# Editing a two-helix minibinder against ZapA

The starting design was a 69-residue minibinder whose two helices lay along a helix of ZapA, a cell division protein from Acetobacteraceae.

Target sequence: MAQVTLSVGGVSYIVGCQDGEEGHLKTLAASISQRLEDVRKTLAPRGDKEALFLVSLLLADELYEAQGKRMTAEEKAALARSQQLEAAHRHMSDRLADAAATASNLLQRVEGHLKTSSQESITAATTTANPHS

Starting binder: SSSEEEEKEIMIILQKALLEFLQKLKDRIYDYLDEGSDDGSSRAFLNEILEEIRNLMEMIEEDIEELEN

Structure prediction before any mutation:
Amino acid sequence: MAQVTLSVGGVSYIVGCQDGEEGHLKTLAASISQRLEDVRKTLAPRGDKEALFLVSLLLADELYEAQGKRMTAEEKAALARSQQLEAAHRHMSDRLADAAATASNLLQRVEGHLKTSSQESITAATTTANPHS
Amino acid sequence: SSSEEEEKEIMIILQKALLEFLQKLKDRIYDYLDEGSDDGSSRAFLNEILEEIRNLMEMIEEDIEELEN
Repeated sequence: MAQVTLSVGGVSYIVGCQDGEEGHLKTLAASISQRLEDVRKTLAPRGDKEALFLVSLLLADELYEAQGKRMTAEEKAALARSQQLEAAHRHMSDRLADAAATASNLLQRVEGHLKTSSQESITAATTTANPHS
Repeated sequence: SSSEEEEKEIMIILQKALLEFLQKLKDRIYDYLDEGSDDGSSRAFLNEILEEIRNLMEMIEEDIEELEN
């Protein structure tokens, strides 16, 4: 556990952080300081409390916009996944059709063979075993 | 989606029905071979068909597993 001193708008803050986060926090503090200066120039806040509140609103708005962009990326990923699933389904449907055709062919070949052999046996058996005459 | 799950379930039902059909055909061929009355040519033909049936059933089973996972 570490501490870092941050400077924002000429005011120093001591903030607790994890080891290695100090540089990141300083970068964020510099970003907040720049926004604070911009707010002071453009919106003429009455004091530091109002200035920081306006910076907070601007940051909240940026977060709102970023969440919308991230949701758009999630929508694109969902569309890509849907298209991939549809292609996989069509591929599997084609495989099933091919398998059914193969099975039909096998049946026809076997029935032809068994029917010939069975008819020879049935014909002989019917002549011997069923002499209705 | 719900439509995709229904199509997947119908596909698996049809695949399983095809497997059942092939199993019955295979059993009928085994019954014929167990009678033991045919020459080597007929036995070779039917054994070749059995191998084709087994390969097709294995392929269908793999496709079912892919859909279930």

The binder's first helix ran from ZapA's His89 to Leu114, covering a strip rich in leucine and alanine. Its second helix ran back, forming salt bridges with the target's Arg109 and Arg95. Throughout, residues numbered up to 69 are the binder's, and higher numbers are ZapA's.

All structures and outcomes here were computed, and none was measured. Each variant was built on the best design so far, called the template, and its edits were kept only if it ranked higher.

## Variant 1: Q15F

Gln15, on the first helix, only grazed ZapA's Met92 and Leu96. Replacing it with phenylalanine was predicted to stabilize the complex, and Q15F entered the template. The ring lay against Met92, Arg95 and Leu96, while the binder's Met11 lost contact with Leu96. A large nonpolar side chain probably covered this greasy patch better than an amide could.

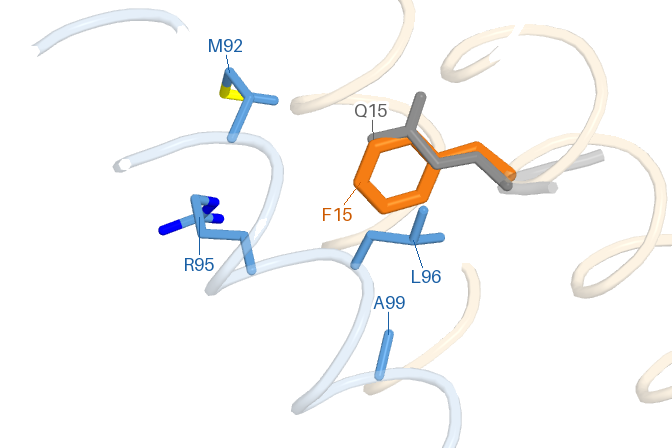
Q15F, with the old side chain in gray, the new one in orange, and ZapA's Met92, Arg95, Leu96 and Ala99 in blue. Only one of the repeated predictions is pictured each time, with dashes for its possible hydrogen bonds; the text goes by what most predictions agree on, which may be fewer bonds.

## Variant 2: E52Q

On the second helix, Glu52 touched Leu106 and formed a salt bridge with Arg109. Removing its charge was predicted to be harmless. Gln52 still touched Leu106 and hydrogen-bonded to Arg109, which may have compensated for the lost bridge.

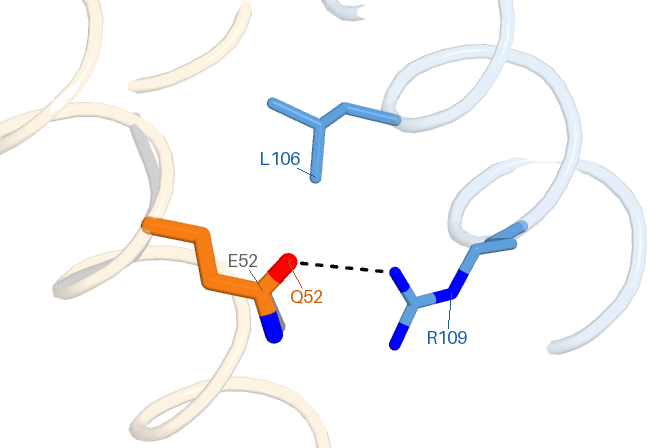
E52Q beside ZapA's Leu106 and Arg109.

## Variant 3: L67Q

Leu67, near the binder's C-terminus, rested against Met92. With glutamine there, predicted binding was about the same. Gln67 still reached Met92, suggesting that this contact did not require leucine. Elsewhere, Phe15 lost Met92 and Met11 regained Leu96.

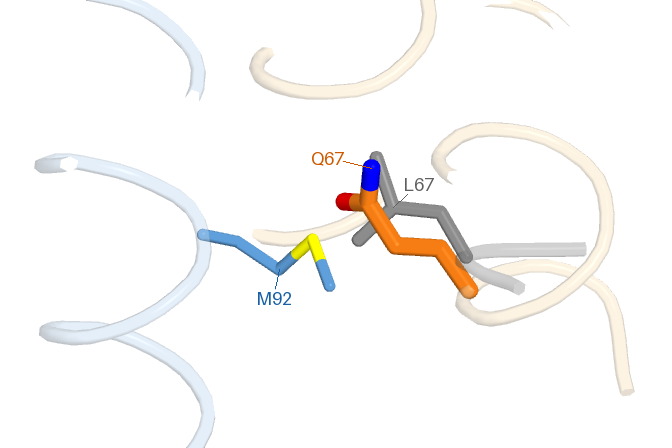
L67Q next to ZapA's Met92.

## Variant 4: F15I, L18M, F21Y, L67F

All four edits altered hydrophobic contacts. Phe15 covered Met92, Arg95 and Leu96; Leu18 met Ala99 and Ala100; Phe21 met Ala103 and Leu107; and Leu67 touched Met92. The variant ranked far lower. It could not be placed reliably on ZapA, leaving no contacts to interpret. Reshaping so much of the binding face may have spoiled the fit, but no single edit could be blamed.

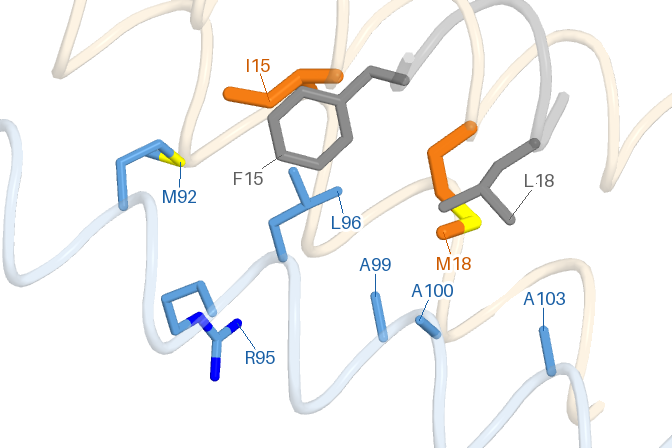
L18M and F15I with ZapA's Met92, Arg95, Leu96, Ala99, Ala100 and Ala103.

## Variant 5: L22I

Leu22 sat against Ala103, midway along the site. Its isomer isoleucine came out level with the template. Ile22 kept that contact, probably because it offered similar nonpolar bulk. Met11 gained Leu96, while Leu25 lost Val110 and Leu46 lost His113.

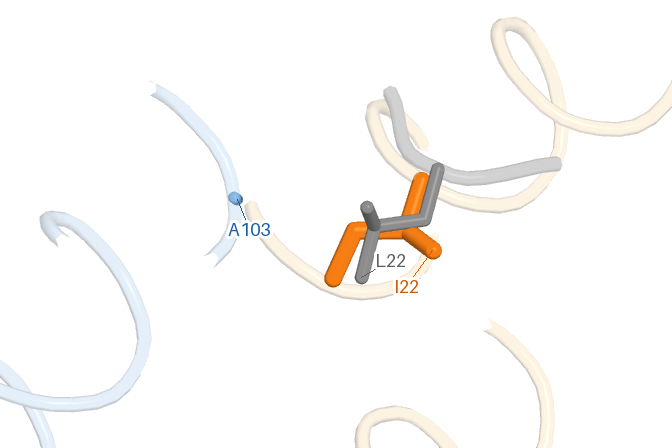
L22I facing ZapA's Ala103.

## Variant 6: E4M, F21M, M59Y, E66V

Glu4 touched Leu85 and Phe21 spanned Ala103 and Leu107, while Met59 and Glu66 merely brushed Arg95 and Met92, respectively. Together the edits were predicted to be harmless. Met4 shifted to Glu86 and His89, Met21 kept only Ala103, Tyr59 stayed marginal, and Val66 settled against Met92. Small gains and losses may have cancelled.

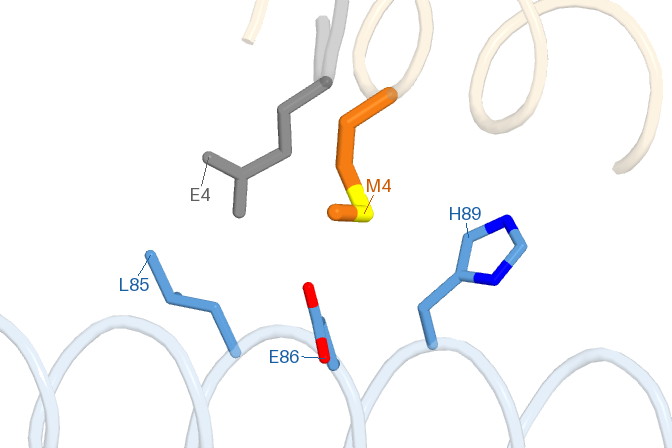
E4M near ZapA's Leu85, Glu86 and His89.

## Variant 7: E7Q

Glu7, early in the first helix, leaned on His89. Exchanging its acid for an amide left the ranking essentially unchanged. Gln7 made the same contact, which apparently did not depend on a negative charge.

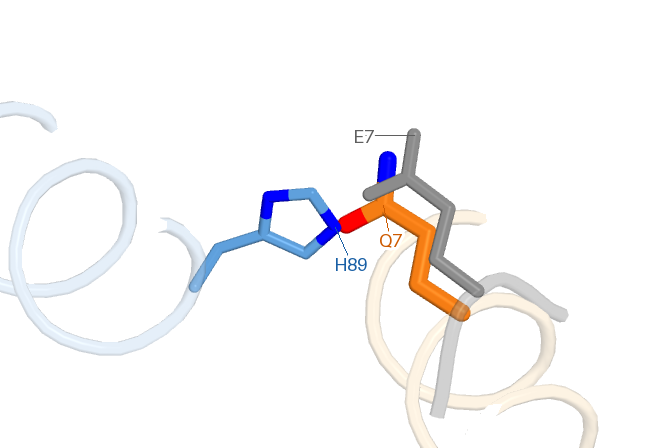
E7Q alongside ZapA's His89.

## Variant 8: L46Y

Leu46 met His113 from the second helix. Tyrosine made predicted binding neither stronger nor weaker. The larger ring also met His113 and found no new partner, perhaps explaining the tie. Nearby, Phe45 took over Val110 from Leu25, and Arg28 lost its salt bridge with Glu111.

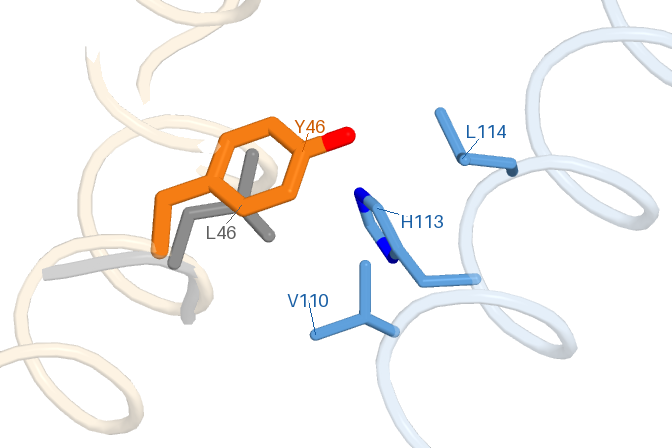
L46Y with ZapA's Val110, His113 and Leu114.

## Variant 9: M11L, F21V, R54D, M57K

Met11 touched His89 and Met92, and Phe21 touched Ala103 and Leu107; Arg54 and Met57 had no lasting contact with ZapA. The combination ranked about the same. Leu11 only skimmed the surface from His89 to Leu96, and Val21, Asp54 and Lys57 had no consistent partners. The contacts did not explain why losing this packing cost so little.

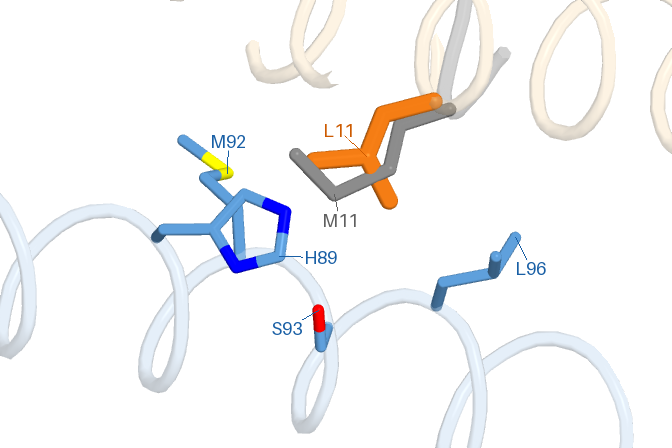
M11L opposite ZapA's His89, Met92, Ser93 and Leu96.

## Variant 10: Y32F

Tyr32 lay against Leu114 at one end of the site. Deleting its hydroxyl was predicted to be harmless. Phe32 held the same contact, so the ring was probably the part that mattered.

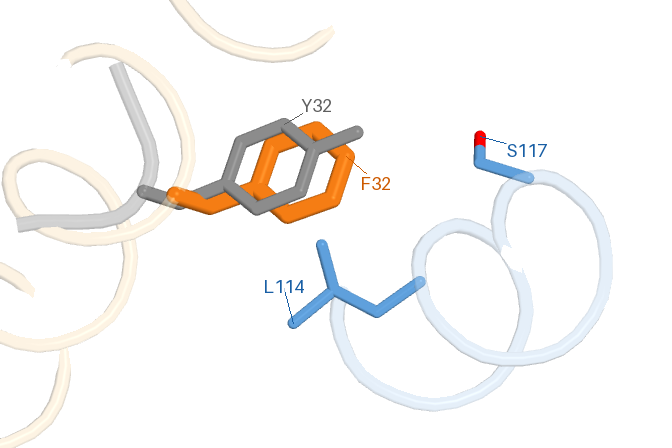
Y32F near ZapA's Leu114 and Ser117.

## Variant 11: E4D, E7R, L22P, F45Y

In the template, Glu4 met Leu85, Glu7 met His89, Leu22 met Ala103, and Phe45 lay across Arg109 and His113. This variant finished level in the prediction. Arg7 kept His89 and added a salt bridge to Glu86, but Asp4 scarcely reached Leu85, Pro22 lost Ala103, and Tyr45 kept only His113. The bridge may have offset the lost packing and proline's tendency to disturb helices.

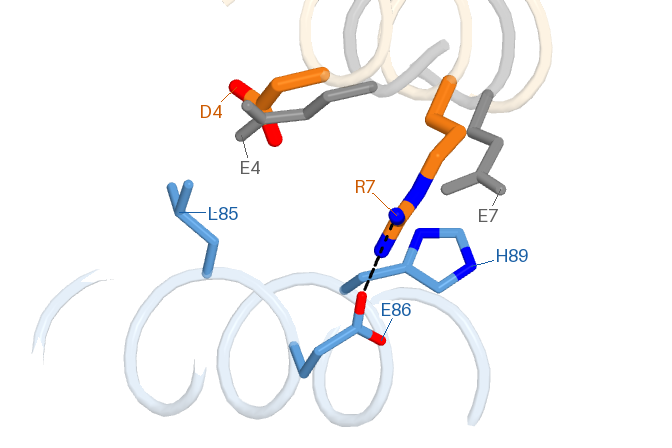
E7R and E4D beside ZapA's Leu85, Glu86 and His89.

## Variant 12: E7L, F21M, F45Y, I49Q

Ile49 nestled among Leu106, Arg109 and Val110. Glu7 touched His89, Phe21 touched Ala103 and Leu107, and Phe45 touched Arg109 and His113. Predicted binding hardly moved. Gln49 hydrogen-bonded to Arg109 and retained Val110, while Leu7, Met21 and Tyr45 held His89, Ala103 and His113, respectively. New contacts elsewhere, including Ile53 with Leu106, may have balanced those lost.

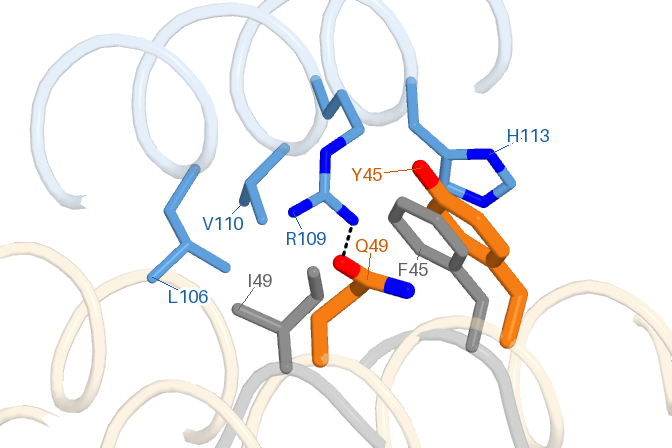
I49Q and F45Y with ZapA's Leu106, Arg109, Val110 and His113.

## Variant 13: E7R, M11L, L14Q, E66V

Along the first helix, Glu7 touched His89, Met11 touched His89 and Met92, and Leu14 touched Leu96. On the second, Glu66 grazed Met92. The variant came out ahead in the prediction, and all four edits joined Q15F in the template.

Arg7 formed a salt bridge with Glu86 and both leaned on and hydrogen-bonded to His89. Leu11 kept His89, Gln14 kept Leu96, and Val66 had no lasting partner. Arginine's long, positively charged side chain offered the likeliest explanation. However, E7R had also appeared in variant 11, without the hydrogen bond or a net gain, so the credit belonged to the combination.

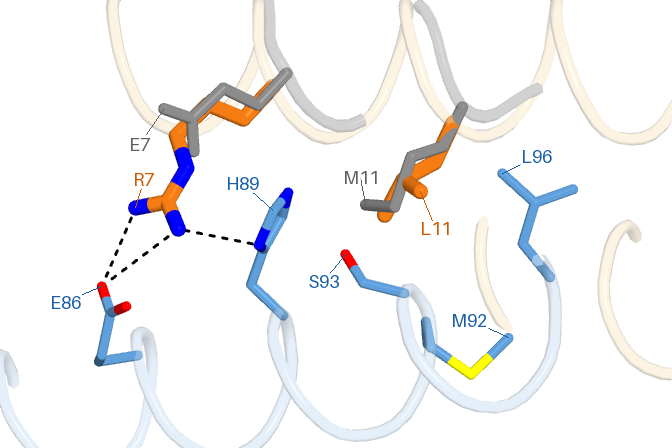
M11L and E7R with ZapA's Glu86, His89, Met92, Ser93 and Leu96.

## Variant 14: E61H

Glu61, on the second helix, made no consistent contact with ZapA. The histidine variant ranked alongside the new template. His61 found no partner either, probably because it lay outside the interface.

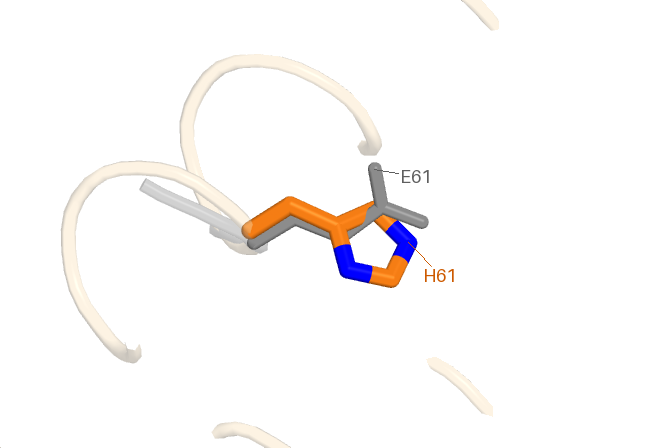
E61H, with no ZapA residue close enough to draw.

## Variant 15: S3I

Ser3 sat near the binder's N-terminus without engaging the target. Isoleucine was predicted to be harmless there. It too stayed unengaged, so the added hydrophobic surface presumably had nothing to cover.

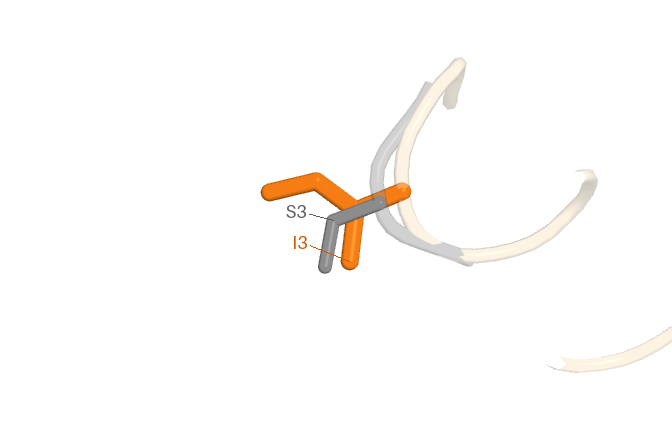
S3I, with no ZapA residue near enough to show.

## Variant 16: Q14K, L18I, L46F, L56N

Gln14 touched Leu96, Leu18 covered Ala99 and Ala100, Leu46 met His113, and Leu56 spanned Ala99, Thr102 and Ala103. The edits left predicted binding about the same. Lys14 and Ile18 preserved their contacts, Phe46 extended to Val110 and Leu114, and Asn56 only brushed Thr102. Broader packing at position 46 may have made up for the loss at 56.

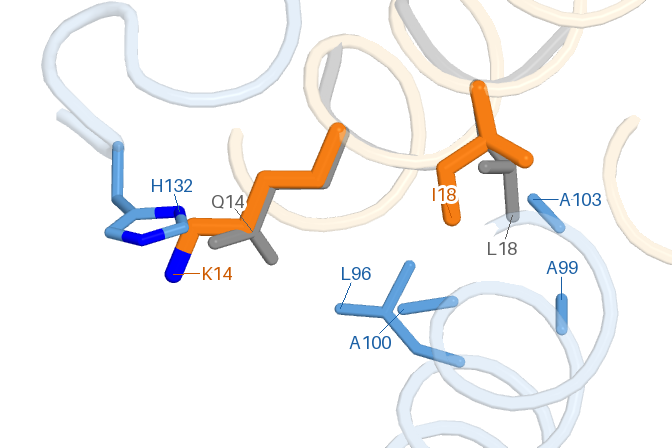
L18I and Q14K near ZapA's Leu96, Ala99, Ala100 and Ala103, with the old binder laid onto the new pose.

## Variant 17: R7Y, F21D, F45P, L67N

Arg7 engaged Glu86 and His89, Phe21 covered Ala103 and Leu107, Phe45 covered Arg109 and His113, and Leu67 touched Met92. Replacing all four was predicted to destabilize the complex.

Tyr7 still touched His89 but lacked both polar bonds, and Asp21 left its patch for Ile122. Pro45 kept only His113, while Asn67 retained Met92. The lost bridge, a charge near nonpolar surface and a proline within a helix could each have contributed.

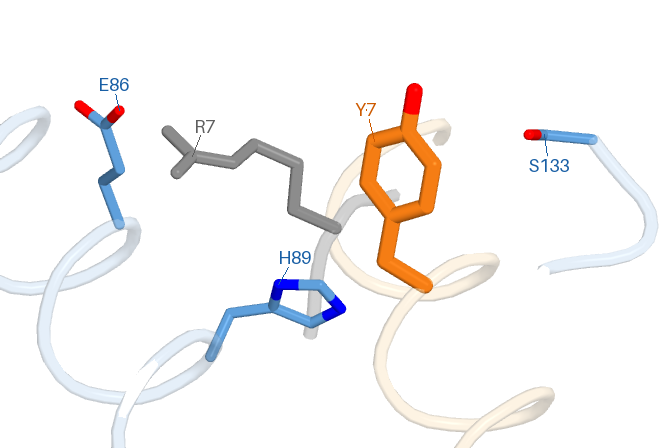
R7Y with ZapA's Glu86, His89 and Ser133.

## Variant 18: E4R, L11A, Y32A, S42A

Glu4 rested on Leu85, Leu11 on His89 and Tyr32 on Leu114, while Ser42 hydrogen-bonded to His113. Predicted binding was weaker after these edits. Arg4 kept Leu85 and gained a salt bridge to Glu86, but Ala11 lost contact, and Ala32 and Ala42 scarcely reached their partners. Trimming three side chains probably cost more than the bridge returned.

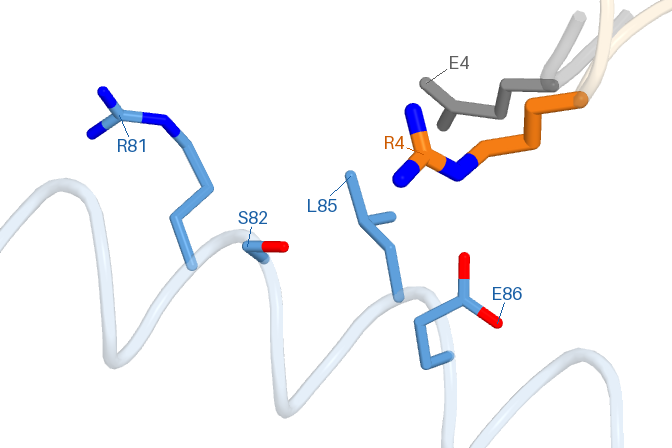
E4R among ZapA's Arg81, Ser82, Leu85 and Glu86.

## Variant 19: E4S, R7F, E52D, L56D

Glu4 touched Leu85, Arg7 engaged Glu86 and His89, Glu52 met Leu106 and Arg109, and Leu56 covered Ala99, Thr102 and Ala103. This set came out behind in the prediction.

Ser4 retained Leu85, and Phe7 touched His89 without arginine's polar bonds. Asp52 kept the Arg109 bridge but lost Leu106, and Asp56 reached only Thr102. Losing Arg7 and bringing a charge to the alanine-rich center were both plausible causes, though neither was tested alone.

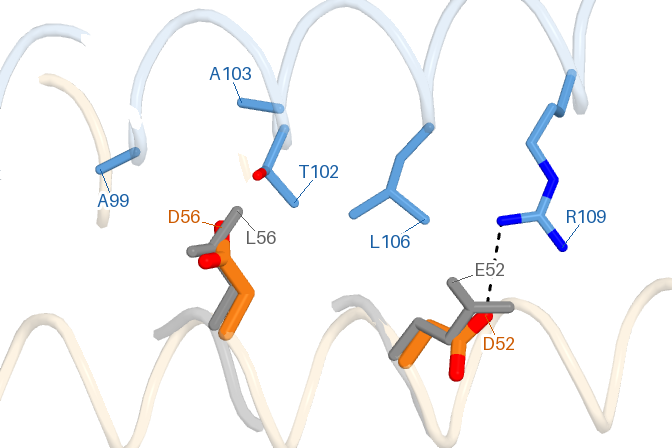
L56D and E52D with ZapA's Ala99, Thr102, Ala103, Leu106 and Arg109.

## The final design

The best design was variant 13, carrying E7R, M11L, L14Q, Q15F and E66V. It ranked far higher than the start, with a confidently predicted interface.

Final binder: SSSEEERKEILIIQFKALLEFLQKLKDRIYDYLDEGSDDGSSRAFLNEILEEIRNLMEMIEEDIEVLEN

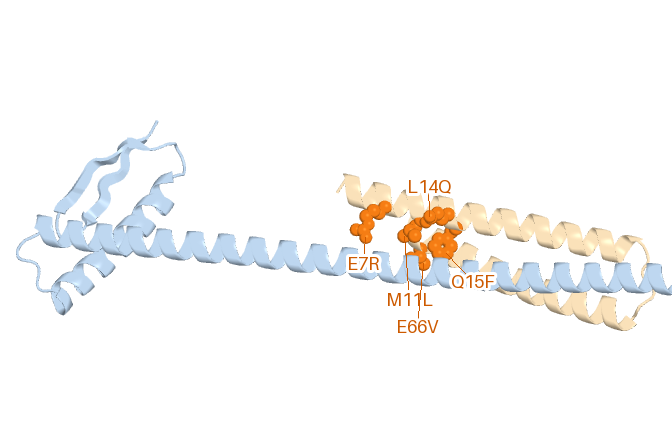
The final complex, with ZapA in pale blue, the binder in pale orange, and side chains changed from the start as orange spheres.

## What ZapA wants from a binder

The predictions favored a long hydrophobic face, with binder Leu18, Phe21, Leu22, Leu25, Ile29, Ile49, Leu56 and Ile60 covering the target from Ala99 to Val110. Phenylalanine at position 15, over Met92, Arg95 and Leu96, had the clearest support, as the only edit predicted to be helpful by itself.

Around that face, they favored complementary polar groups: Arg7 by Glu86 and His89, together with its companion edits, and either glutamate or glutamine at 52 by Arg109. Arg28 and Asp63 supplied further salt bridges but were never varied. Tyrosine or phenylalanine at 32 suited Leu114, and Ser42 hydrogen-bonded to His113.

The warnings all came from combined edits. The predictions disfavored sets that reshaped several hydrophobic contacts around position 15, cut several interface residues to alanine, or removed Arg7 while placing aspartate at 21 or 56, even though some uncharged replacements at those two positions were tolerated.